The target was a glutaredoxin domain-containing protein.

Target sequence: MEGVVGIKLFGHKDCHKTKIYQSYLKEKGIEFDFLDVHEDDAAADELRSLYTTGKLNFPTILVGTKKLRNPKFKDLDKWLEASIK

Starting nanobody (VHH), numbered sequentially along the chain: EVQLLESGGGEVQPGGSLRLSCAASGFTLRLYLMSWYRQAPGKQREWVSTIDFLGRTEYAESVKGRFTISRDNAKNTLYLQMSSLRAEDTAVYYCAKTVLIQGRFSPDVSSVDYWGQGTLVTVKP

This is the structural model for those sequences.
Amino acid sequence: MEGVVGIKLFGHKDCHKTKIYQSYLKEKGIEFDFLDVHEDDAAADELRSLYTTGKLNFPTILVGTKKLRNPKFKDLDKWLEASIK
Amino acid sequence: EVQLLESGGGEVQPGGSLRLSCAASGFTLRLYLMSWYRQAPGKQREWVSTIDFLGRTEYAESVKGRFTISRDNAKNTLYLQMSSLRAEDTAVYYCAKTVLIQGRFSPDVSSVDYWGQGTLVTVKP
């Protein structure tokens, strides 16, 4: 039975790091919503609200409520694994 | 180079059991989305079961409760334990390394990056 943790990837379609995270999640089978902060003003506003500076820090991955700014893959894996326990 | 080698197929009586194995090389199987598909004579390949990086599993409705997907990470091997076998389970079974389509799981052959060569399961009357 799958854990109920939403995964959001904030980024943009032309960002190299964003593309890497998209492929990484796809290959692992981790379902996610992609939120393009250049094409979707609501996505940009949501991302800004995650940071006290209000900066548009992308790529950012939300694992449930856990905010990961440009994480190393090992750290991302840890939080993904924790999300189902 | 990614390689997937299935084994464990054979003939079995209705109600019997078999365990299929898929030895993976060229990648660490545990880290990826892995699936079983099958193709009965004269039919298209159909999805059977999937296991992801987190160990979460899904099954086609026709096999739920009878088949179990699993893996042995030390042996880099994927398994399909089949029980309560029926004539309609007769097929060539394929191991597959798969990906999400547009961020979502898809039980469709278009999700498959790499296929194994298949192993035949025959359920005899």

All structures and binding outcomes below were computed, and none was measured.

## Variant 1: L31K and G103A

With L31K and G103A together, the binder ranked far below the starting design, which remained the baseline. Binder Leu31 had made a backbone hydrogen bond to target Lys28, and binder Gly103 had paired with the backbone of target Phe32. The variant could not be placed reliably on the target, and the loss could not be assigned to either swap.

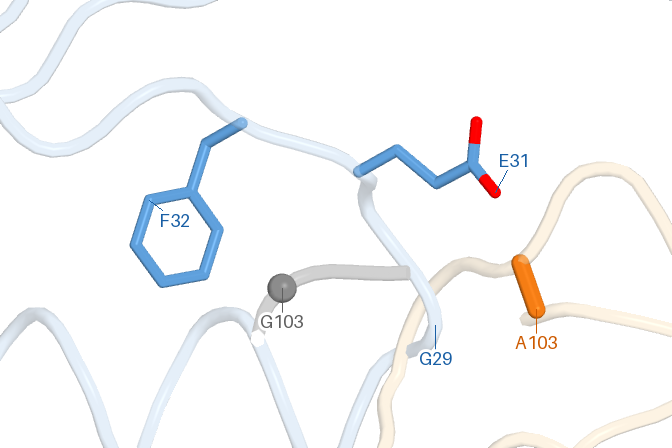
G103A overlaid on the baseline pose, with the old residue in gray, the new one in orange and target Gly29, Glu31 and Phe32 in blue. In every panel, a dashed line is a polar contact in that particular model; the discussion ignores those that don't recur across predictions.

## Variant 2: G103R

G103R raised computed binding and became the baseline. The glycine's backbone hydrogen bond with target Phe32 gave way to a glancing contact between the arginine and target Glu31. Binder Arg104 also lost its salt bridge to target Asp33, and binder Phe105 its backbone hydrogen bond to target Glu31. An added positive charge may have suited this acidic stretch, but the contacts did not explain the gain.

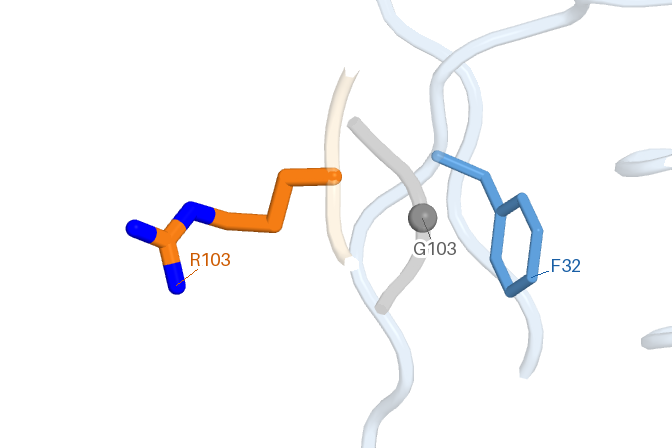
G103R beside target Phe32.

## Variant 3: R30N

R30N was predicted to destabilize the complex greatly and was dropped. Binder Arg30 had formed a salt bridge with Glu81 on a target helix, whereas the asparagine variant had no dependable pose. The shorter, neutral side chain may have removed a useful positive charge near an acidic part of the target.

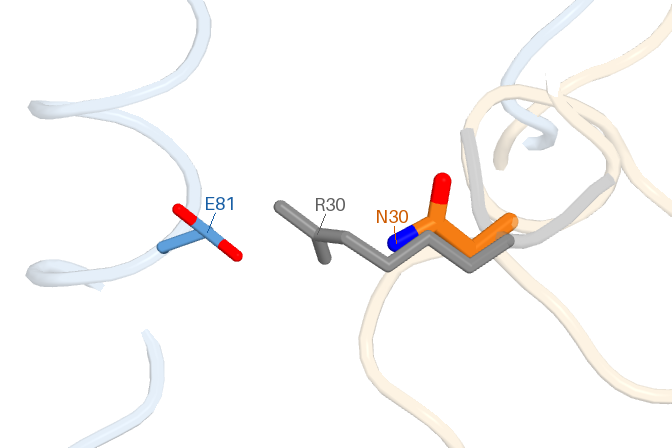
R30N overlaid on the baseline pose near target Glu81.

## Variant 4: L100D

Computed binding fell sharply with L100D, and the baseline stood. Leu100, in the binder's CDR3, had paired its backbone with target Lys26 and rested against target Lys26, Gly29, Ile30 and Glu31. No reliable pose emerged for the variant. Aspartate probably supplied too little nonpolar surface while bringing a negative charge close to target Glu31.

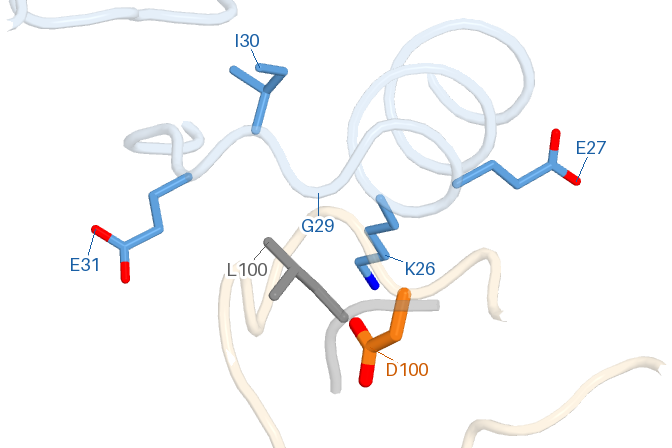
L100D overlaid on the baseline pose with target Lys26, Glu27, Gly29, Ile30 and Glu31.

## Variant 5: R56Y

The predicted effect of R56Y was strongly negative, so arginine stayed. Arg56, in the binder's CDR2, had donated a hydrogen bond to the backbone of target Gly29. The variant's placement was uncertain, but a rigid aromatic ring may have fitted poorly where a flexible, positive side chain had reached the target loop.

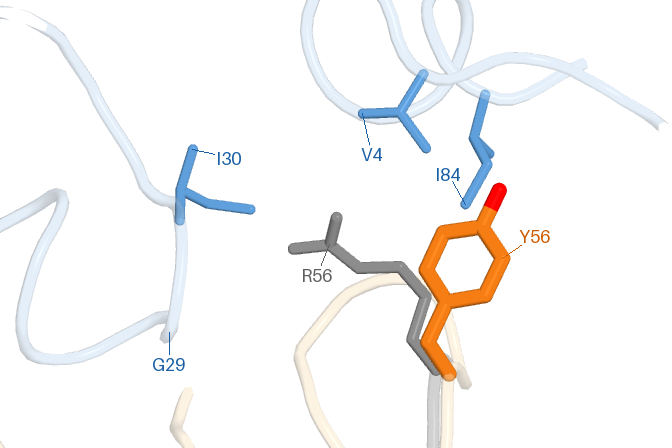
R56Y overlaid on the baseline pose with target Val4, Gly29, Ile30 and Ile84.

## Variant 6: D52N

D52N ranked higher and joined G103R in the baseline. Binder Asp52 had only grazed target Lys28 and Gly29, while asparagine settled against Gly29 and hydrogen-bonded to its backbone. An amide can donate a hydrogen bond to a backbone carbonyl and a charged carboxylate cannot, which plausibly explained the gain.

Elsewhere, binder Arg56 gave up its own bond to target Gly29, and binder Asp113 no longer sat close to the like-charged target Glu27. Binder Arg103 gained packing against target Phe32 and Phe34, and binder Phe105 recovered its backbone bond to target Glu31.

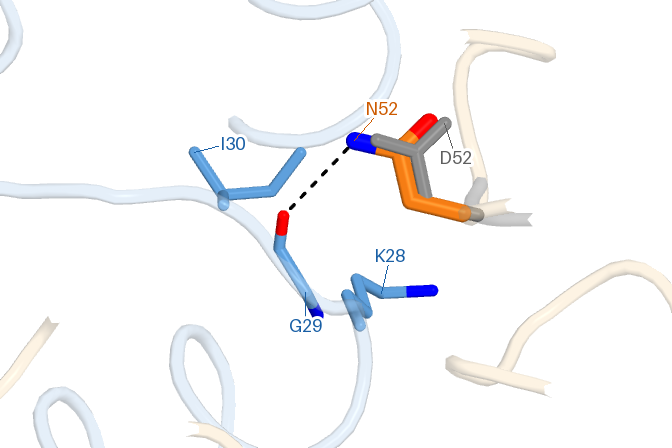
D52N with target Lys28, Gly29 and Ile30.

## Variant 7: Y32F and L100F

Combining Y32F with L100F sent computed binding far down, and neither swap was kept. Binder position 32 lay against target Glu27 with or without its hydroxyl. Binder Phe100, however, lost the leucine's backbone bond and packing and only brushed target Lys26. Binder Arg103 also lost its packing, and binder Phe105 its backbone bond. The contacts pointed toward a poor fit at position 100, although this variant did not separate the swaps.

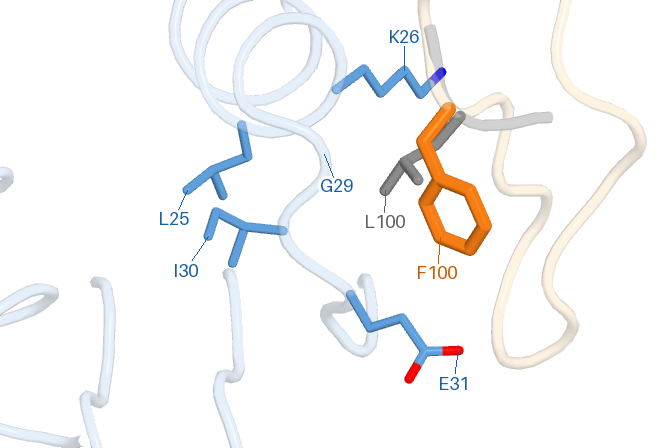
L100F with target Leu25, Lys26, Gly29, Ile30 and Glu31.

## Variant 8: Q102G

Q102G left computed binding essentially unchanged and was not carried forward. Binder Gln102 had made no consistent contact with the target, and glycine made only a marginal one with target Lys26. Binder Arg103 added packing against target Asp33 without evident benefit. The glutamine side chain therefore appeared to contribute little.

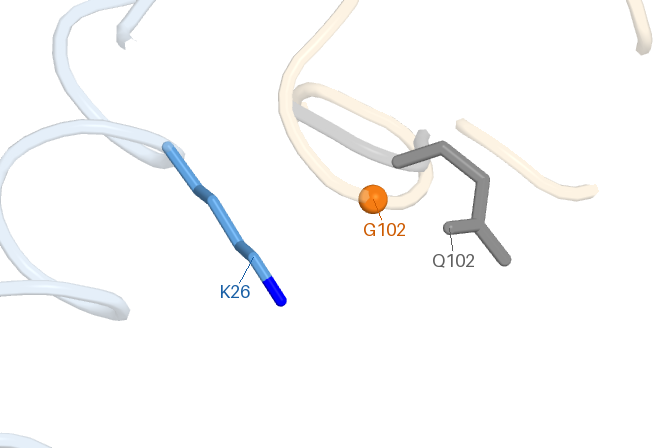
Q102G near target Lys26.

## Variant 9: F53E and R103F

The pair F53E and R103F ranked far lower and was discarded. Binder Phe53 had shared a backbone hydrogen bond with target Lys28 and nestled among target Lys28, Ile30, Asp77, Leu80 and Glu81. Binder Arg103 had lain against target Phe32 and Phe34. The variant had no trustworthy pose. Glutamate seemed ill suited to a partly nonpolar site bordered by two acids, but its effect could not be separated from that of R103F.

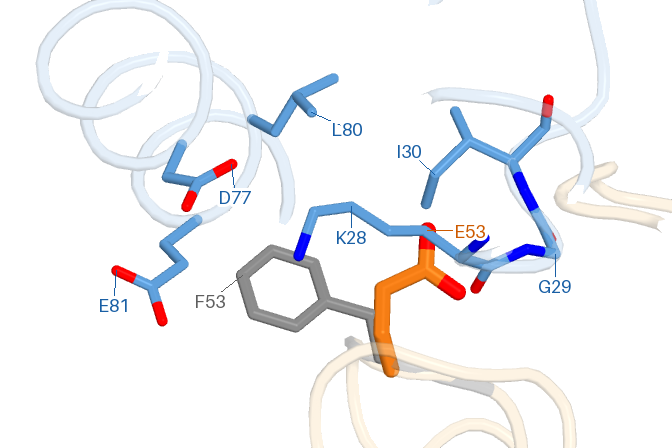
F53E overlaid on the baseline pose with target Lys28, Gly29, Ile30, Asp77, Leu80 and Glu81.

## Variant 10: L100D

L100D, now on the baseline containing Asn52, again had a large negative predicted effect and was rejected. Binder Leu100 had held the same backbone bond to target Lys26 and the same packing along the adjoining loop, and aspartate again left the pose unresolved. The added hydrogen bond in CDR2 apparently could not make up for losing the leucine.

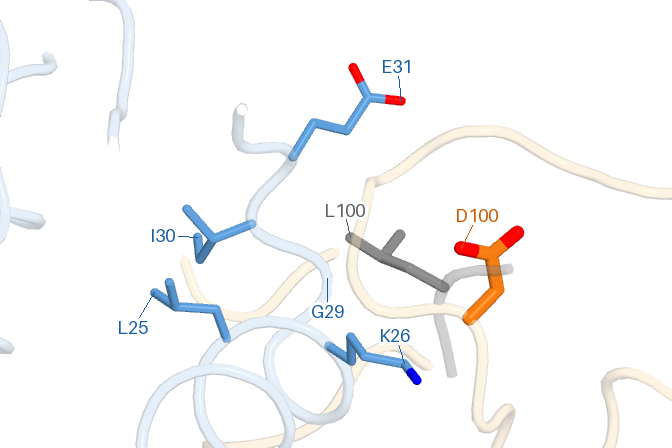
L100D overlaid on the baseline pose with target Leu25, Lys26, Gly29, Ile30 and Glu31.

## Variant 11: E58R and R103G

Together, E58R and R103G were predicted to stabilize the complex, and both entered the baseline. Binder Glu58 had lacked a stable partner on the target, whereas arginine formed a salt bridge with target Glu31. Returning binder position 103 to glycine traded packing against target Phe32 and Phe34 for the original backbone bond with Phe32. Binder Val99 gained contact with target Lys26, and binder Leu100 with target Phe32.

The charge reversal at position 58 was a plausible source of the gain, since glycine had earlier ranked below arginine at 103, but E58R was not tested alone.

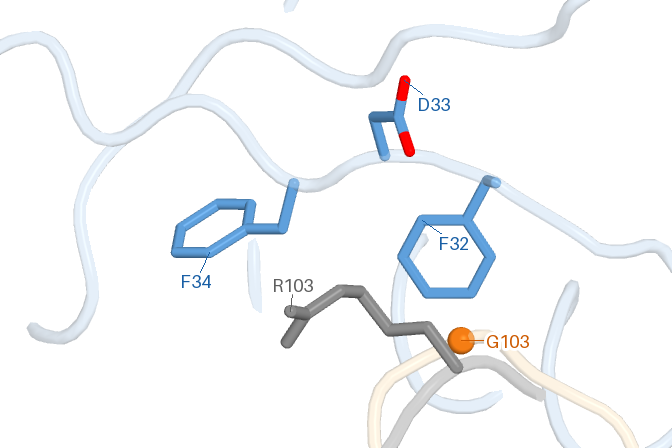
R103G with target Phe32, Asp33 and Phe34.

## Variant 12: F53Q

Computed binding dropped steeply with F53Q, so phenylalanine was retained. Binder Phe53 had contacted target Lys28, Ile30, Asp77 and Glu81 while bonding to the Lys28 backbone, and the glutamine variant could not be positioned with confidence. Because even a neutral polar swap was so costly, the site probably depended on the ring's broad nonpolar surface.

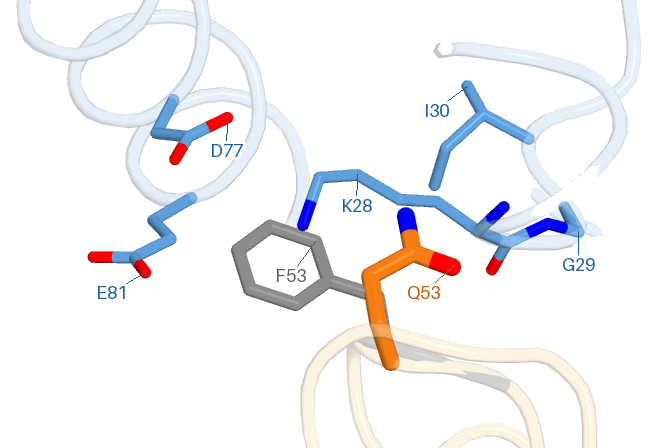
F53Q overlaid on the baseline pose with target Lys28, Gly29, Ile30, Asp77 and Glu81.

## Variant 13: L100A

L100A ranked far below the baseline and was set aside. Alanine preserved the backbone bond with target Lys26 but lost all the leucine's packing against target Lys26 and Gly29 through Phe32. The hydrogen bonds from binder Arg104 to target Phe32 and from binder Phe105 to target Glu31 also disappeared. The leucine side chain thus seemed both to cover the target surface and to steady the rest of CDR3.

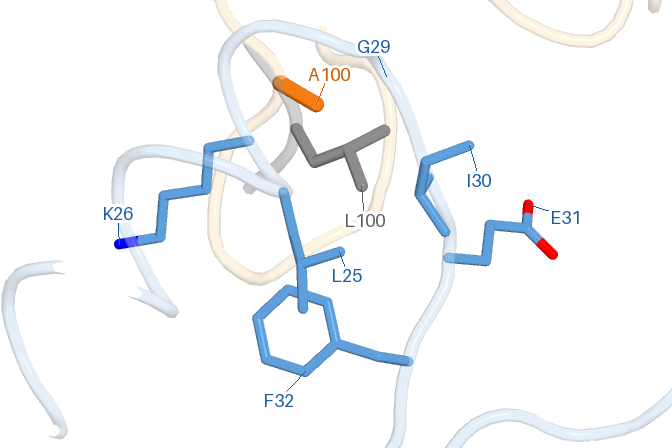
L100A with target Leu25, Lys26 and Gly29 through Phe32.

## Variant 14: L100E

L100E was predicted to destabilize the complex severely and was not adopted. Glutamate kept the backbone bond with target Lys26, but of the leucine's packing partners it retained only target Gly29. Its carboxylate lay near that of target Glu31, and binder Arg104 lost its bond to the target Phe32 backbone. Charge repulsion probably compounded the loss of nonpolar contact.

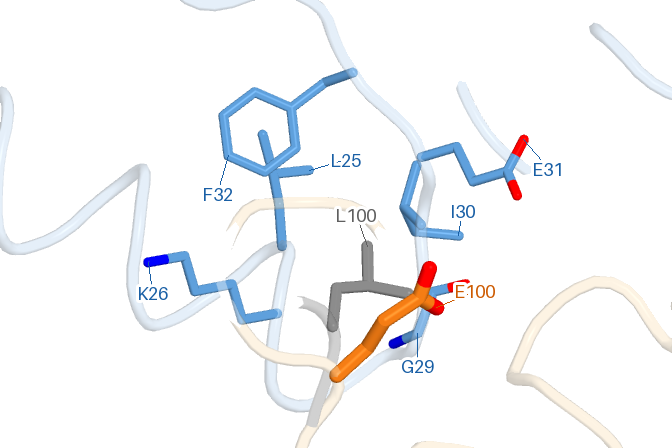
L100E with target Leu25, Lys26 and Gly29 through Phe32.

## Variant 15: L100F

On its own, L100F lowered computed binding by a large margin, and leucine stayed. Phenylalanine maintained the backbone bond with target Lys26 and most of the packing, losing only target Phe32, while binder Phe105 lost its backbone bond to target Glu31. These modest changes did not fully explain so large a drop. The site apparently favored leucine's size and branched shape as well as its hydrophobicity.

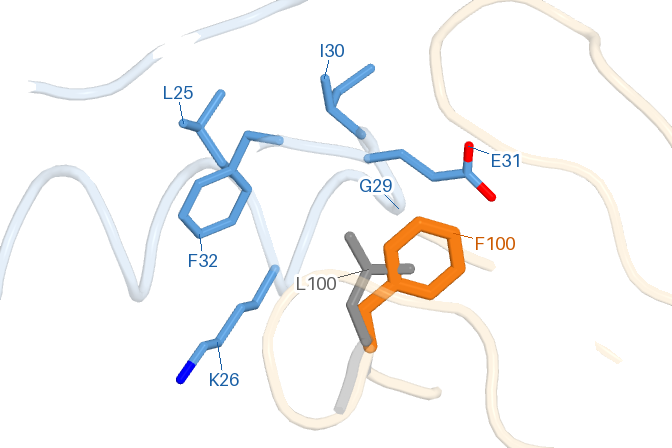
L100F with target Leu25, Lys26 and Gly29 through Phe32.

## Variant 16: R30K

The predicted effect of R30K was neutral, and the baseline kept arginine. In this baseline, binder Arg30 only skimmed target Glu81, and lysine made no lasting contact. Set beside R30N, this suggested that a long, positive side chain mattered more than a particular salt bridge.

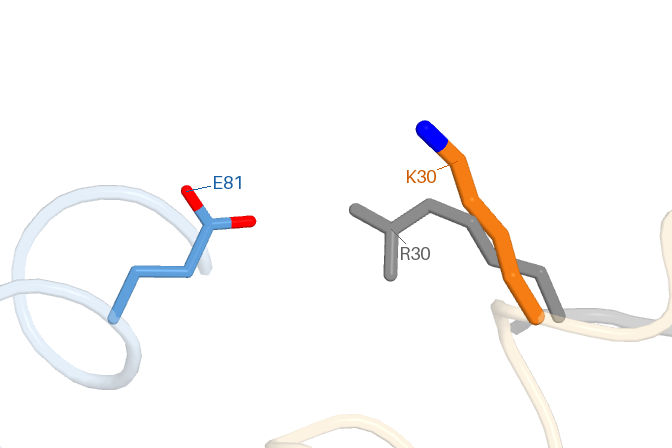
R30K near target Glu81.

## Variant 17: G103W

G103W ranked lower and was not kept. Tryptophan leaned on target Glu31 but gave up the glycine's backbone bond with target Phe32. Binder Arg58 lost its salt bridge to target Glu31, and target Phe32 lost both its packing with binder Leu100 and its hydrogen bond from binder Arg104. A new contact between binder Phe53 and target Leu80 did not compensate. The rigid indole may have disturbed a region that could accommodate a flexible arginine.

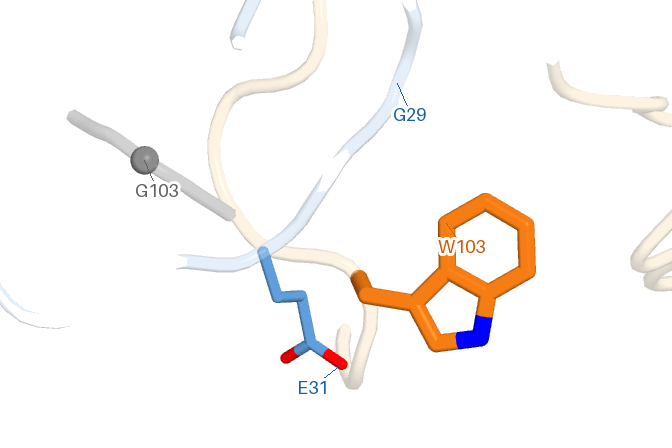
G103W with target Gly29 and Glu31, the baseline binder overlaid on the variant's pose.

## Variant 18: L54W and R104K

L54W combined with R104K had a strongly negative predicted effect, leaving the baseline in place. Binder Leu54 had fitted against target Ile30, Leu80, Glu81 and Ile84. Binder Arg104 had bonded to the target Phe32 backbone and formed a salt bridge with target Asp33. No credible pose was obtained for the variant. Tryptophan may have been too bulky, or lysine unable to make both of arginine's interactions, and the pairing left both explanations open.

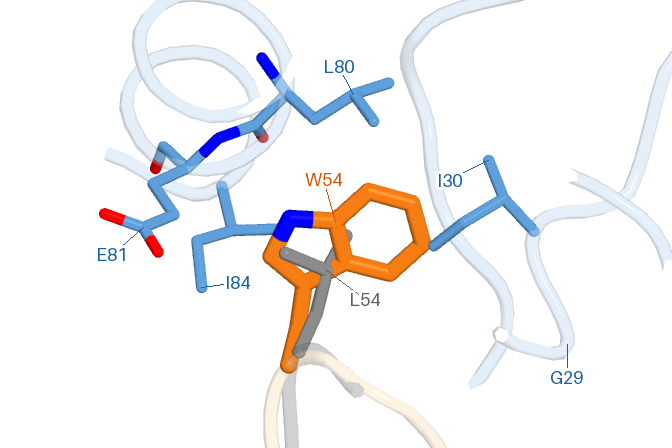
L54W overlaid on the baseline pose with target Gly29, Ile30, Leu80, Glu81 and Ile84.

## Variant 19: L31E

L31E ranked about level with the baseline and was not carried forward. The new glutamate kept the leucine's backbone hydrogen bond to target Lys28 and added a salt bridge to the same residue, but it also came close to target Asp77. Attraction and repulsion may have roughly cancelled.

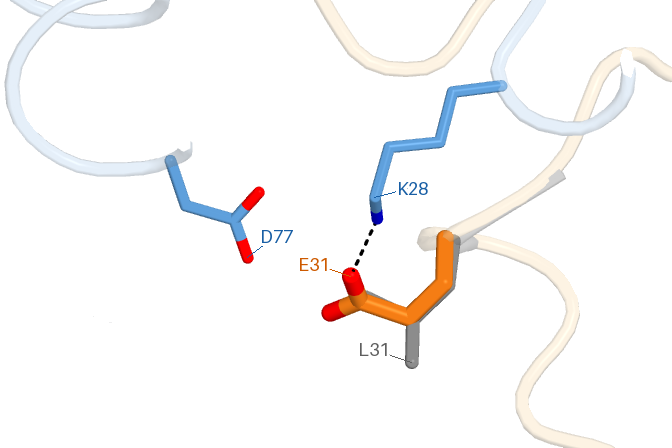
L31E with target Lys28 and Asp77.

## Final design

The best design was variant 11, which ranked far higher than the start. It differed only by D52N and E58R, since binder position 103 had returned to glycine. Its interface was predicted with moderate confidence.

Final sequence: EVQLLESGGGEVQPGGSLRLSCAASGFTLRLYLMSWYRQAPGKQREWVSTINFLGRTRYAESVKGRFTISRDNAKNTLYLQMSSLRAEDTAVYYCAKTVLIQGRFSPDVSSVDYWGQGTLVTVKP

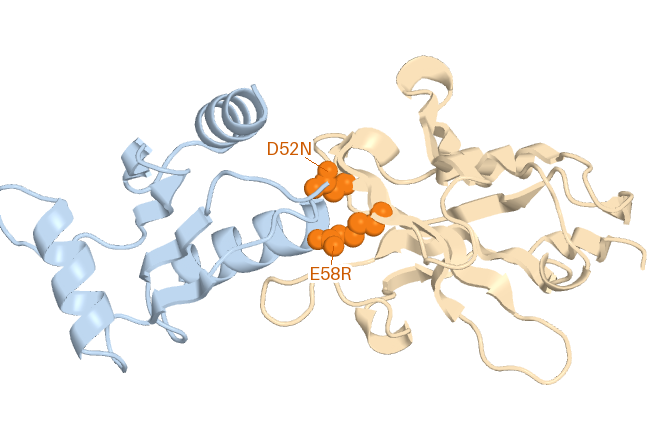
The final complex, with the target in pale blue, the binder in pale orange and the side chains introduced by D52N and E58R as orange spheres.

## What the predictions favored

The predictions favored a binder that followed the target's backbone from Lys26 to Phe32, where a helix ran into a loop. Binder Leu100, Leu33, Phe53 and Gly103 made backbone-to-backbone hydrogen bonds with target Lys26, Glu27, Lys28 and Phe32, respectively. Two nonpolar binder side chains had the clearest support. Position 100 called for leucine, with alanine, aspartate, glutamate and phenylalanine all ranking far lower. Position 53 favored phenylalanine, which, alongside binder Leu54, spanned target Ile30 and the helix carrying Glu81.

Around this core, the preferred binder had a neutral hydrogen-bond donor at 52 for the target Gly29 backbone, arginine over tyrosine at 56, and arginine or lysine at 30. Binder Arg58 and Arg104 complemented target Glu31 and Asp33, although neither position was changed in isolation. Binder position 103 accommodated glycine or arginine, and the swaps L31E and Q102G made little difference.

The predictions argued against polar or acidic replacements at binder positions 53 and 100, against losing the long, positive side chain at 30, and against introducing aromatic bulk at 56, 100 or 103.